The target was a hemerythrin domain-containing protein from Actinomycetes. Its binding site combined an extended segment near the N-terminus with a helical surface, where small nonpolar side chains lay among charged ones.

Target sequence: MTDTDSALVTDITDLILHEHEDFRRRFVELWDLRHSGEPAALAAAWQPLADLLEVHASAEEEIFYPVLLTKGSDAATEETDDAVGDHNEIRDAIRAASGLETGSDPWWQAVLECRKANDEHLAEEEREGIPDFREHSDDALRSSLGARWVAFHVEHRAARGISGQDIDPEEYVAENS

Starting minibinder, 63 residues: MIIVSYKIIDAFLSFVRGDISLKEFYEKSKDHRDELKKFFEYISKFAKDHDTIEELYDIFIKR

Computed backbone of the complex, before any changes:
């Protein structure tokens, strides 16, 4: 198998799925540091992961879910409401960790709550929202949204400009429907 | 529109995040200059951080 794939599309759903796998890997690597990691090493692994989680959630809310609500199935409203709720759980856990001493037991509790919320969210999105989106969009649309996705990551690198505040899922759906 | 492979996008985002150096990004992407040119032009339509994209365009495409 070659490293080049001339058939690859800058498909927003492929970018999302790759980021999901990156999160899984980063949480495993962070957990591996639980016995030997100094606070600085833990922070060096955690902070970029937390930043990426925040940017990822915001990118989905700015780019992915508005289009799902417009083009998706009758289930798109519930899929989006659930996803925004999941994003809030992830944001809440990140915020809790930021107020705690890195490496302390309460800090680890917050980090593991983030991982748990994220794992559930990723599985649900991969099972429901992403297939729904793929079924109701064409390659050209998904490719153009992929470009927007990359640009969003450039603009908000290291989570700059991302508030991290909860969003009311019902209001979000109403505003984007 | 030219579709950019995920390998190049991953390298670019890794550079933007500070995970790899500018030199590493160049080495991973140097055989894809035409693809990169279209990519930078296209994403610049959506990015508010024009300084970063313009610098990369000058480094990798203009030179």
């Amino acid at each position: 198998m070659t490293d080049t794939d001339s058939a690859l599309v800058t498909d927003i759903t492929d970018l999302i799925l790759h980021e999901h796998e990156d999160f899984r890997r980063r949480f495993v690597e962070l957990w591996d540091l639980r016995h030997s990691g100094e606070p600085a090493a833990l922070a060096a692994a955690w902070q970029p992961l937390a930043d990426l989680l925040e940017v990822h959630a915001s990118a989905e809310e700015e780019i992915f879910y508005p289009v799902l609500l417009t083009k998706g199935s009758d289930a798109a409203t519930e899929e989006t409401d659930d996803a925004v709720g999941d994003h809030n759980e992830i944001r809440d856990a990140i915020r809790a960790a930021s107020g705690l001493e890195t490496g302390s037991d309460p800090w680890w509790q917050a980090v593991l709550e983030c991982r748990k919320a994220n794992d559930e969210h990723l599985a649900e999105e991969e099972r429901e929202g992403i297939p729904d989106f793929r079924e109701h969009s064409d390659d050209a649309l998904r490719s153009s949204l992929g470009a927007r996705w990359v640009a969003f990551h450039v603009e908000h690198r290291a989570a700059r400009g991302i508030s991290g505040q909860d969003i009311d899922p019902e209001e979000y759906v109403a505003e984007n429907s | 529109m030219i579709i950019v492979s995920y390998k190049i996008i991953d390298a670019f985002l890794s550079f933007v995040r500070g995970d790899i150096s500018l030199k590493e990004f160049y080495e991973k992407s140097k055989d894809h200059r035409d693809e990169l040119k279209k990519f930078f032009e296209y994403i610049s339509k959506f990015a508010k951080d024009h300084d970063t994209i313009e610098e990369l365009y000058d480094i990798f495409i203009k030179r």

All structures and changes in binding described here were predicted by a computational model, not observed experimentally.

At the start, the binder's first helix laid Tyr6 against target Leu15 and His18, and Phe12 against target Val150 and Val154. Its third helix covered target Ala147 and Val150. Each trial mutated the running best, initially this binder, and was compared with it.

## Trial 1: Positions 3, 13 and 17

Mutating Ile3 to Tyr, Leu13 to Val and Arg17 to Tyr gave a far lower predicted affinity. Tyr3, like isoleucine, only brushed the target. Tyr17 hydrogen-bonded to target Glu19, but the shorter Val13 lost leucine's packing against target His153, and binder Tyr6 left target His18. Lost packing may have outweighed the new bond.

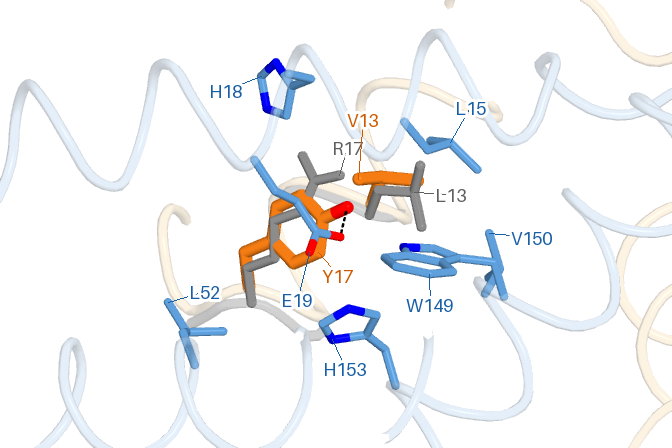
Arg17 to Tyr and Leu13 to Val near target Glu19 and His153, with old side chains gray, new ones orange and target residues blue. Here and below, any dashes link polar atoms that lie close in one sampled model; the text counts only contacts that most of the models share.

## Trial 2: Position 46

Phe46 to Trp left predicted affinity about the same. The larger ring stayed against target Ala147 and Arg148 and also reached target Ser144, without evident benefit. It was not kept.

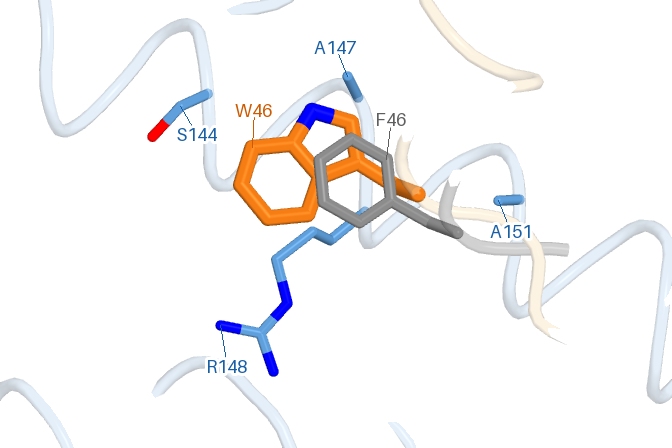
Phe46 to Trp beside target Ser144, Ala147 and Arg148.

## Trial 3: Positions 3, 6, 17 and 42

With Ile3 to Phe, Tyr6 to Glu, Arg17 to Lys and Tyr42 to Val, the design was less likely to bind, by the model. Phe3 settled against target Leu8, and Lys17 formed a salt bridge with target Asp22. However, Glu6 lost target Leu15 while hydrogen-bonding to target His18, and Val42 traded target Ala147 for Val9. Removing the two tyrosine rings may have cost more than the new contacts returned.

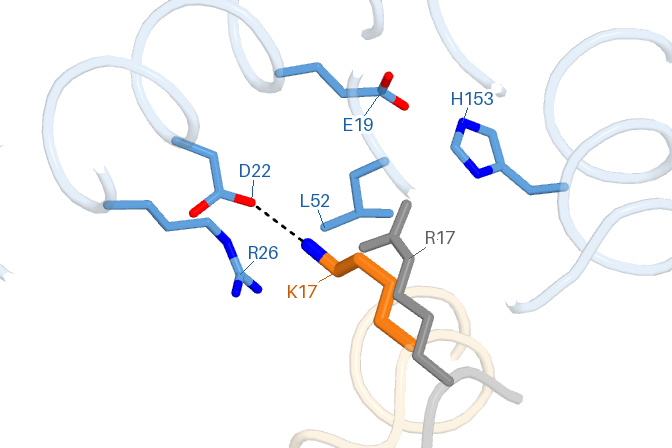
Arg17 to Lys near target Glu19, Asp22 and Leu52.

## Trial 4: Positions 13, 43 and 47

Leu13 to Phe, Ile43 to Val and Ala47 to Ser together lowered predicted affinity. Phe13 kept target His153 and added Val150, while Val43 exchanged target Ala147 for Ala151. Ser47, like alanine, only grazed target Ala151. Binder Arg17 now lay near target Arg26, so charge repulsion may have contributed.

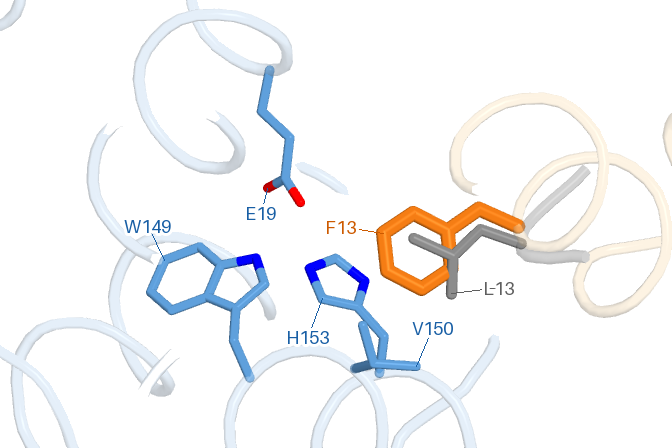
Leu13 to Phe beside target Val150 and His153.

## Trial 5: Position 7

After Lys7 to Ser, the design was about as likely to bind, by the model. Neither side chain made lasting contact with the target from this first-helix position, and lysine stayed.

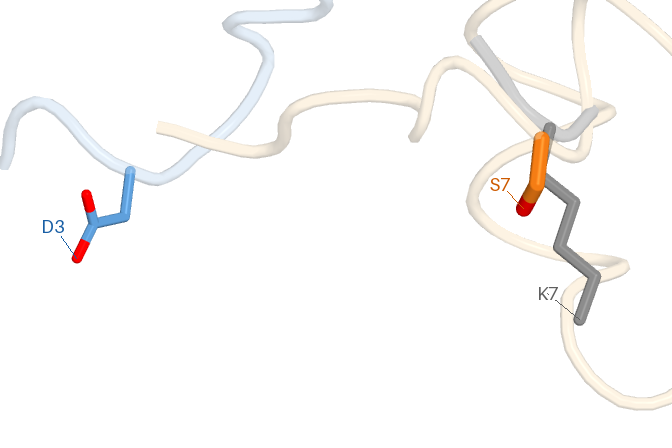
Lys7 to Ser with target Asp3.

## Trial 6: Positions 6, 12 and 46

Combining Tyr6 to Arg, Phe12 to Tyr and Phe46 to Trp made the design far less likely to bind, by the model. All three original rings had rested on target helices. The mutant could not be placed reliably, so its contacts offered no explanation.

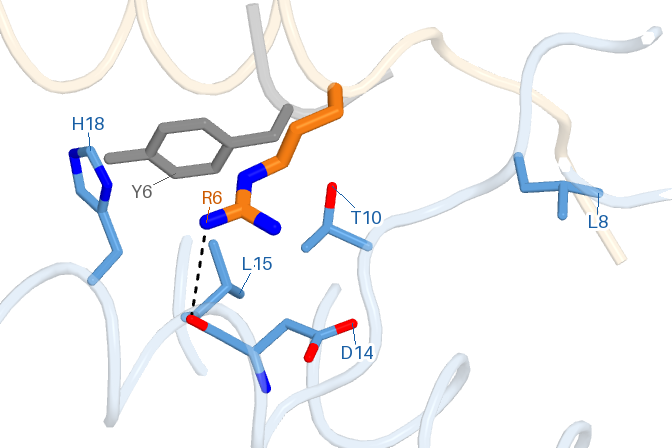
Tyr6 to Arg with target Thr10, Leu15 and His18.

## Trial 7: Position 12

Phe12 to Ile raised predicted affinity and gave a new running best. Isoleucine touched target Val150 and Val154 more lightly than the ring had. Elsewhere, binder Ile9 moved from target Thr10 to Val150, and binder Ile2 gained a backbone hydrogen bond with target Ser6 and packing against target Ala7. The benefit was therefore probably indirect, arising from how the binder settled.

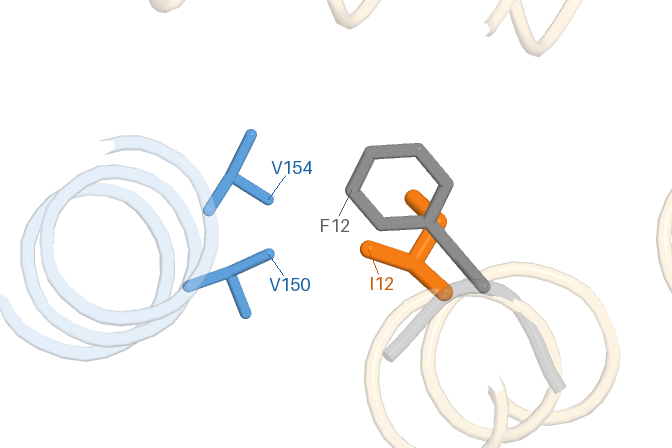
Phe12 to Ile beside target Val150 and Val154.

## Trial 8: Positions 4, 17 and 46

Val4 to Ile, Arg17 to Lys and Phe46 to Tyr left predicted affinity essentially unchanged and were not adopted. Ile4 kept the backbone hydrogen bond to target Leu8 but lost packing with target Val9. Lys17 paired with target Asp22, and Tyr46 extended the ring's contact from target Arg148 to Ala147 and Ala151. Gains and losses may have cancelled.

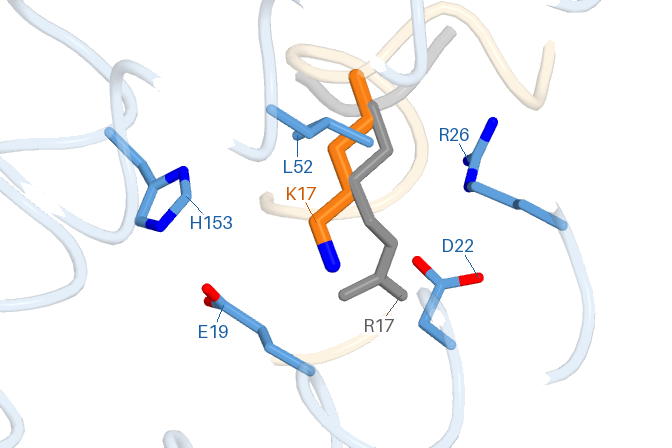
Arg17 to Lys among target Asp22, Arg26 and Leu52.

## Trial 9: Positions 1, 19 and 39

With Met1 to Ser, Asp19 to Glu and Phe39 to Arg, predicted affinity was far lower. Glu19 preserved the salt bridge to target Arg26, but Ser1 lost methionine's contacts with target Asp3 and Leu8. Arg39 left target Ala147 and Val150, a nonpolar patch presumably ill-suited to a charge. The binder shifted, and its strand lost its backbone hydrogen bonds to target Ser6 and Leu8.

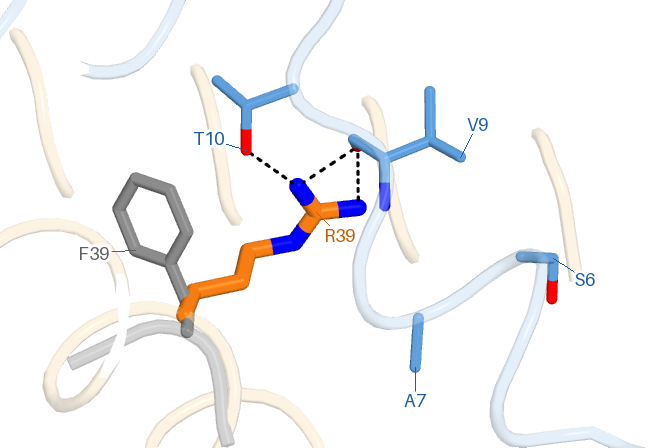
Phe39 to Arg near target Ser6, Val9 and Thr10, with the old binder superimposed on the new pose.

## Trial 10: Positions 6, 40 and 56

Tyr6 to Phe, Phe40 to Val and Leu56 to Met made little difference to predicted affinity, and the running best stood. Lacking the hydroxyl, Phe6 kept target Thr10 but lost His18. Val40 and Met56 largely gave up target Val154. Binder Thr52 perhaps compensated by covering that valine and hydrogen-bonding to target Arg157.

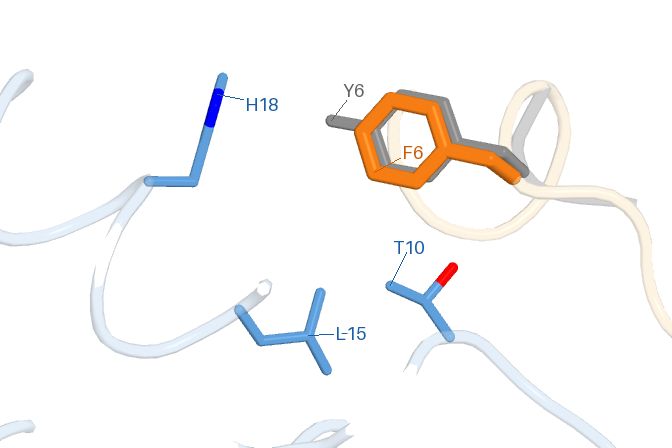
Tyr6 to Phe beside target Thr10, Leu15 and His18.

## Trial 11: Positions 4, 42, 46 and 47

Val4 to Ile, Tyr42 to Glu, Phe46 to Tyr and Ala47 to Ile made the design more likely to bind, by the model, and all were carried forward. Ile4 and Tyr46 made the same contacts as in trial 8. Glu42 gave up tyrosine's packing against target Ser6, Ala7 and Ala147. Ile47 lay against target Ala151 and Glu155, where alanine had only skimmed the latter. The comparison with trial 8 pointed toward positions 42 and 47, perhaps through better filling by isoleucine, though neither was tested alone.

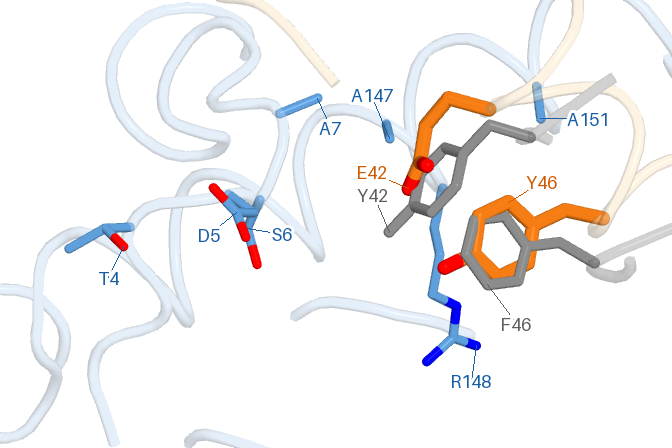
Phe46 to Tyr and Tyr42 to Glu near target Ala7, Ala147, Arg148 and Ala151.

## Trial 12: Positions 2, 12 and 39

After Ile2 to Val, Ile12 to Phe and Phe39 to Leu, predicted affinity was higher, and this design became the running best. Where Ile2 had made only glancing contact, Val2 formed backbone hydrogen bonds with target Ser6 and Leu8. The restored Phe12 again covered target Val150 and Val154. Leu39 lost the ring's contacts with target Val9 and Val150, which binder Glu42 and Ile43 respectively took up. Better strand pairing may have helped, and given trial 7, the preference at position 12 may have depended on its neighbors.

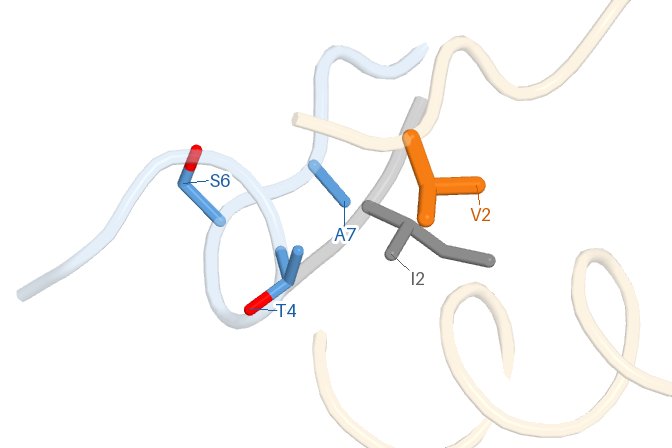
Ile2 to Val beside target Thr4, Ser6 and Ala7.

## Trial 13: Position 9

Ile9 to Val gave a similar predicted affinity and was not kept. One carbon smaller, valine loosened the packing against target Val9 and Thr10. Binder Leu39 reached target Val9 and binder Val16 reached target His153, possibly making up the difference.

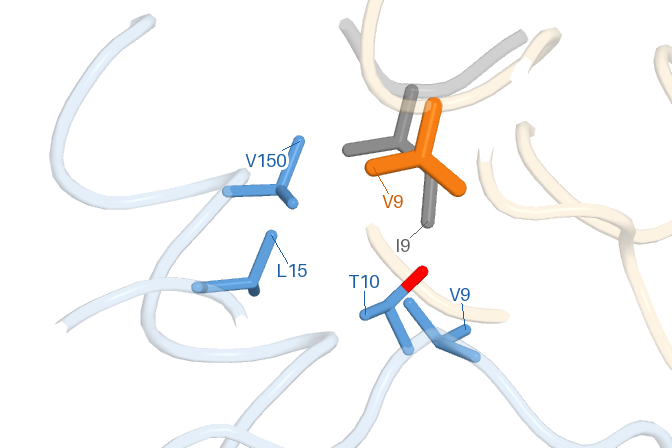
Ile9 to Val among target Val9, Thr10, Leu15 and Val150.

## Trial 14: Positions 1, 6, 42 and 55

Met1 to Tyr, Tyr6 to Ala, Glu42 to Asp and Glu55 to Thr left the design less likely to bind, by the model. Tyr1 lost the backbone hydrogen bond to target Asp3, Ala6 fell short of target Leu15 and His18, and Asp42 lost target Ala7. Neutral Thr55 could not keep the salt bridge to target Arg157. Binder Ile4 also lost its backbone bond to target Leu8, and no single cause could be assigned.

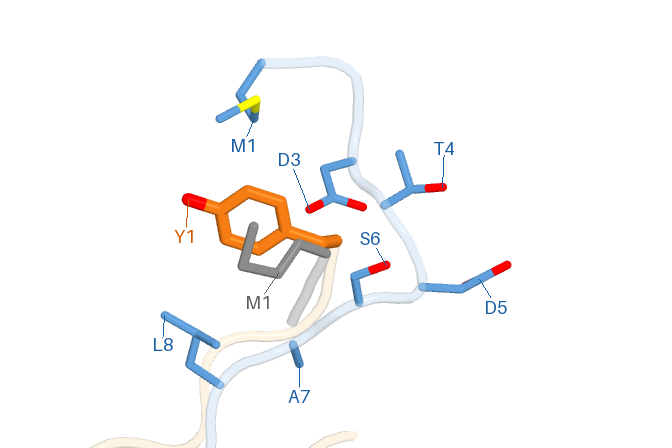
Met1 to Tyr near target Asp3, Asp5, Ser6 and Leu8.

## Trial 15: Position 62

With Lys62 to Leu, predicted affinity hardly moved. This fourth-helix position had no steady partner on the target with either side chain, and lysine remained.

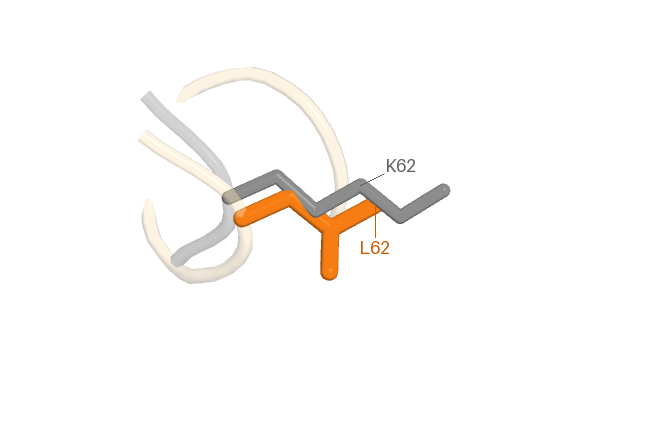
Lys62 to Leu, with no target residue near enough to draw.

## Trial 16: Position 12

Phe12 to Tyr left the design about as likely to bind, by the model, and was not adopted. The more polar ring kept target Val154 but lost Val150. Binder Leu56 left target Val154, while binder Arg17 gained a hydrogen bond to target His153. Since Tyr12 and Trp46 were each tolerated alone, Arg6 became the likeliest cause of the loss in trial 6, although the background here differed.

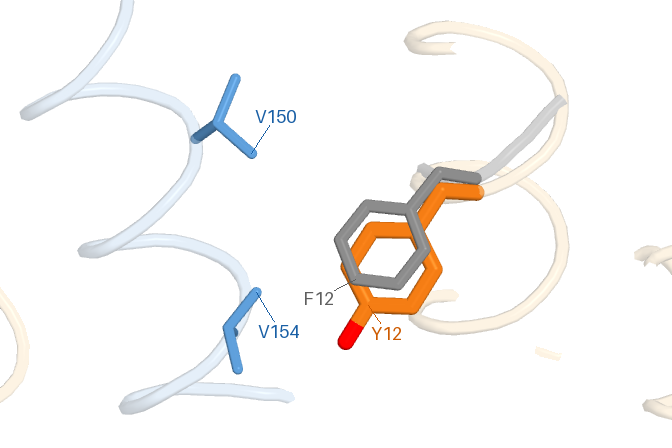
Phe12 to Tyr beside target Val150 and Val154.

## Trial 17: Positions 1, 4, 9 and 43

Met1 to Gly, Ile4 to Val, Ile9 to Val and Ile43 to Val produced no clear change in predicted affinity. Gly1 lost target Asp3 and Leu8, binder Val9 packed more loosely, and Val43 lost target Ala147. Val4 exchanged target Ala7 for Val9 and kept its backbone bond to target Leu8, which may have helped the interface tolerate smaller side chains.

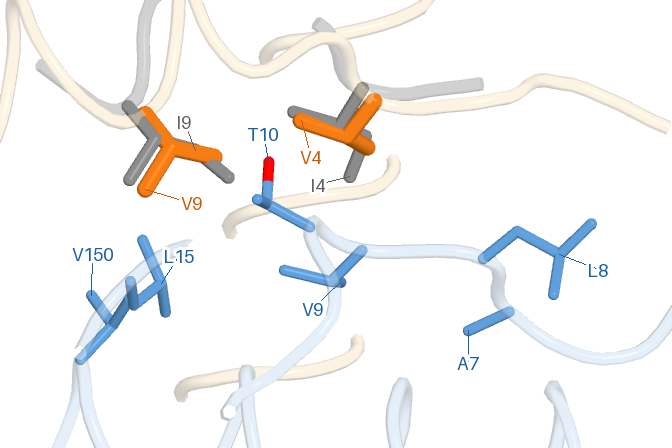
Ile4 to Val and Ile9 to Val near target Ala7, Leu8, Val9 and Thr10.

## The resulting design

The best design came from trial 12, with a predicted affinity far higher than at the start. It carried Ile2 to Val, Val4 to Ile, Phe39 to Leu, Tyr42 to Glu, Phe46 to Tyr and Ala47 to Ile.

Final sequence: MVIISYKIIDAFLSFVRGDISLKEFYEKSKDHRDELKKLFEEISKYIKDHDTIEELYDIFIKR

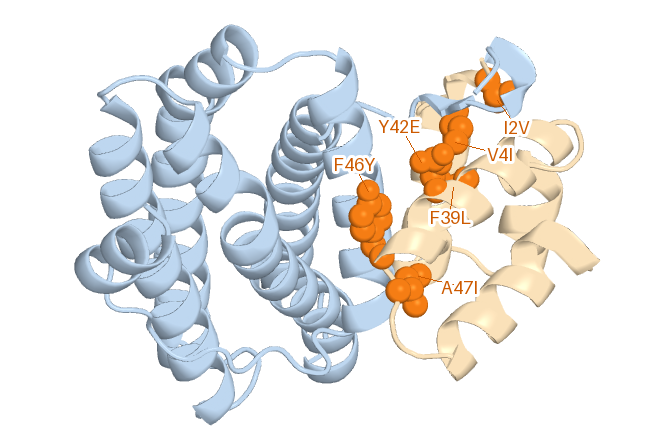
The final complex, with the target pale blue, the binder pale orange and side chains that differ from the start as orange spheres.

The predictions favored a binder strand, with valine or isoleucine at positions 2 and 4, whose backbone paired with target Ser6 and Leu8. On the first helix, they favored an aromatic ring at 6 near target Thr10 and Leu15, an aliphatic residue at 9, and hydrophobic residues at 12, 13 and 16 over target Val150, His153 and Val154. An aromatic ring at binder position 46 and branched nonpolar residues at 43 and 47 covered the target helix from Ala147 to Glu155. Around these, binder Arg17, Asp19 and Glu55 paired with target Glu19, Arg26 and Arg157, respectively.

The changes to avoid, each seen only alongside other mutations, were a charged or very small residue at binder position 6, arginine at 39, valine or phenylalanine at 13, and combinations that broke the strand pairing.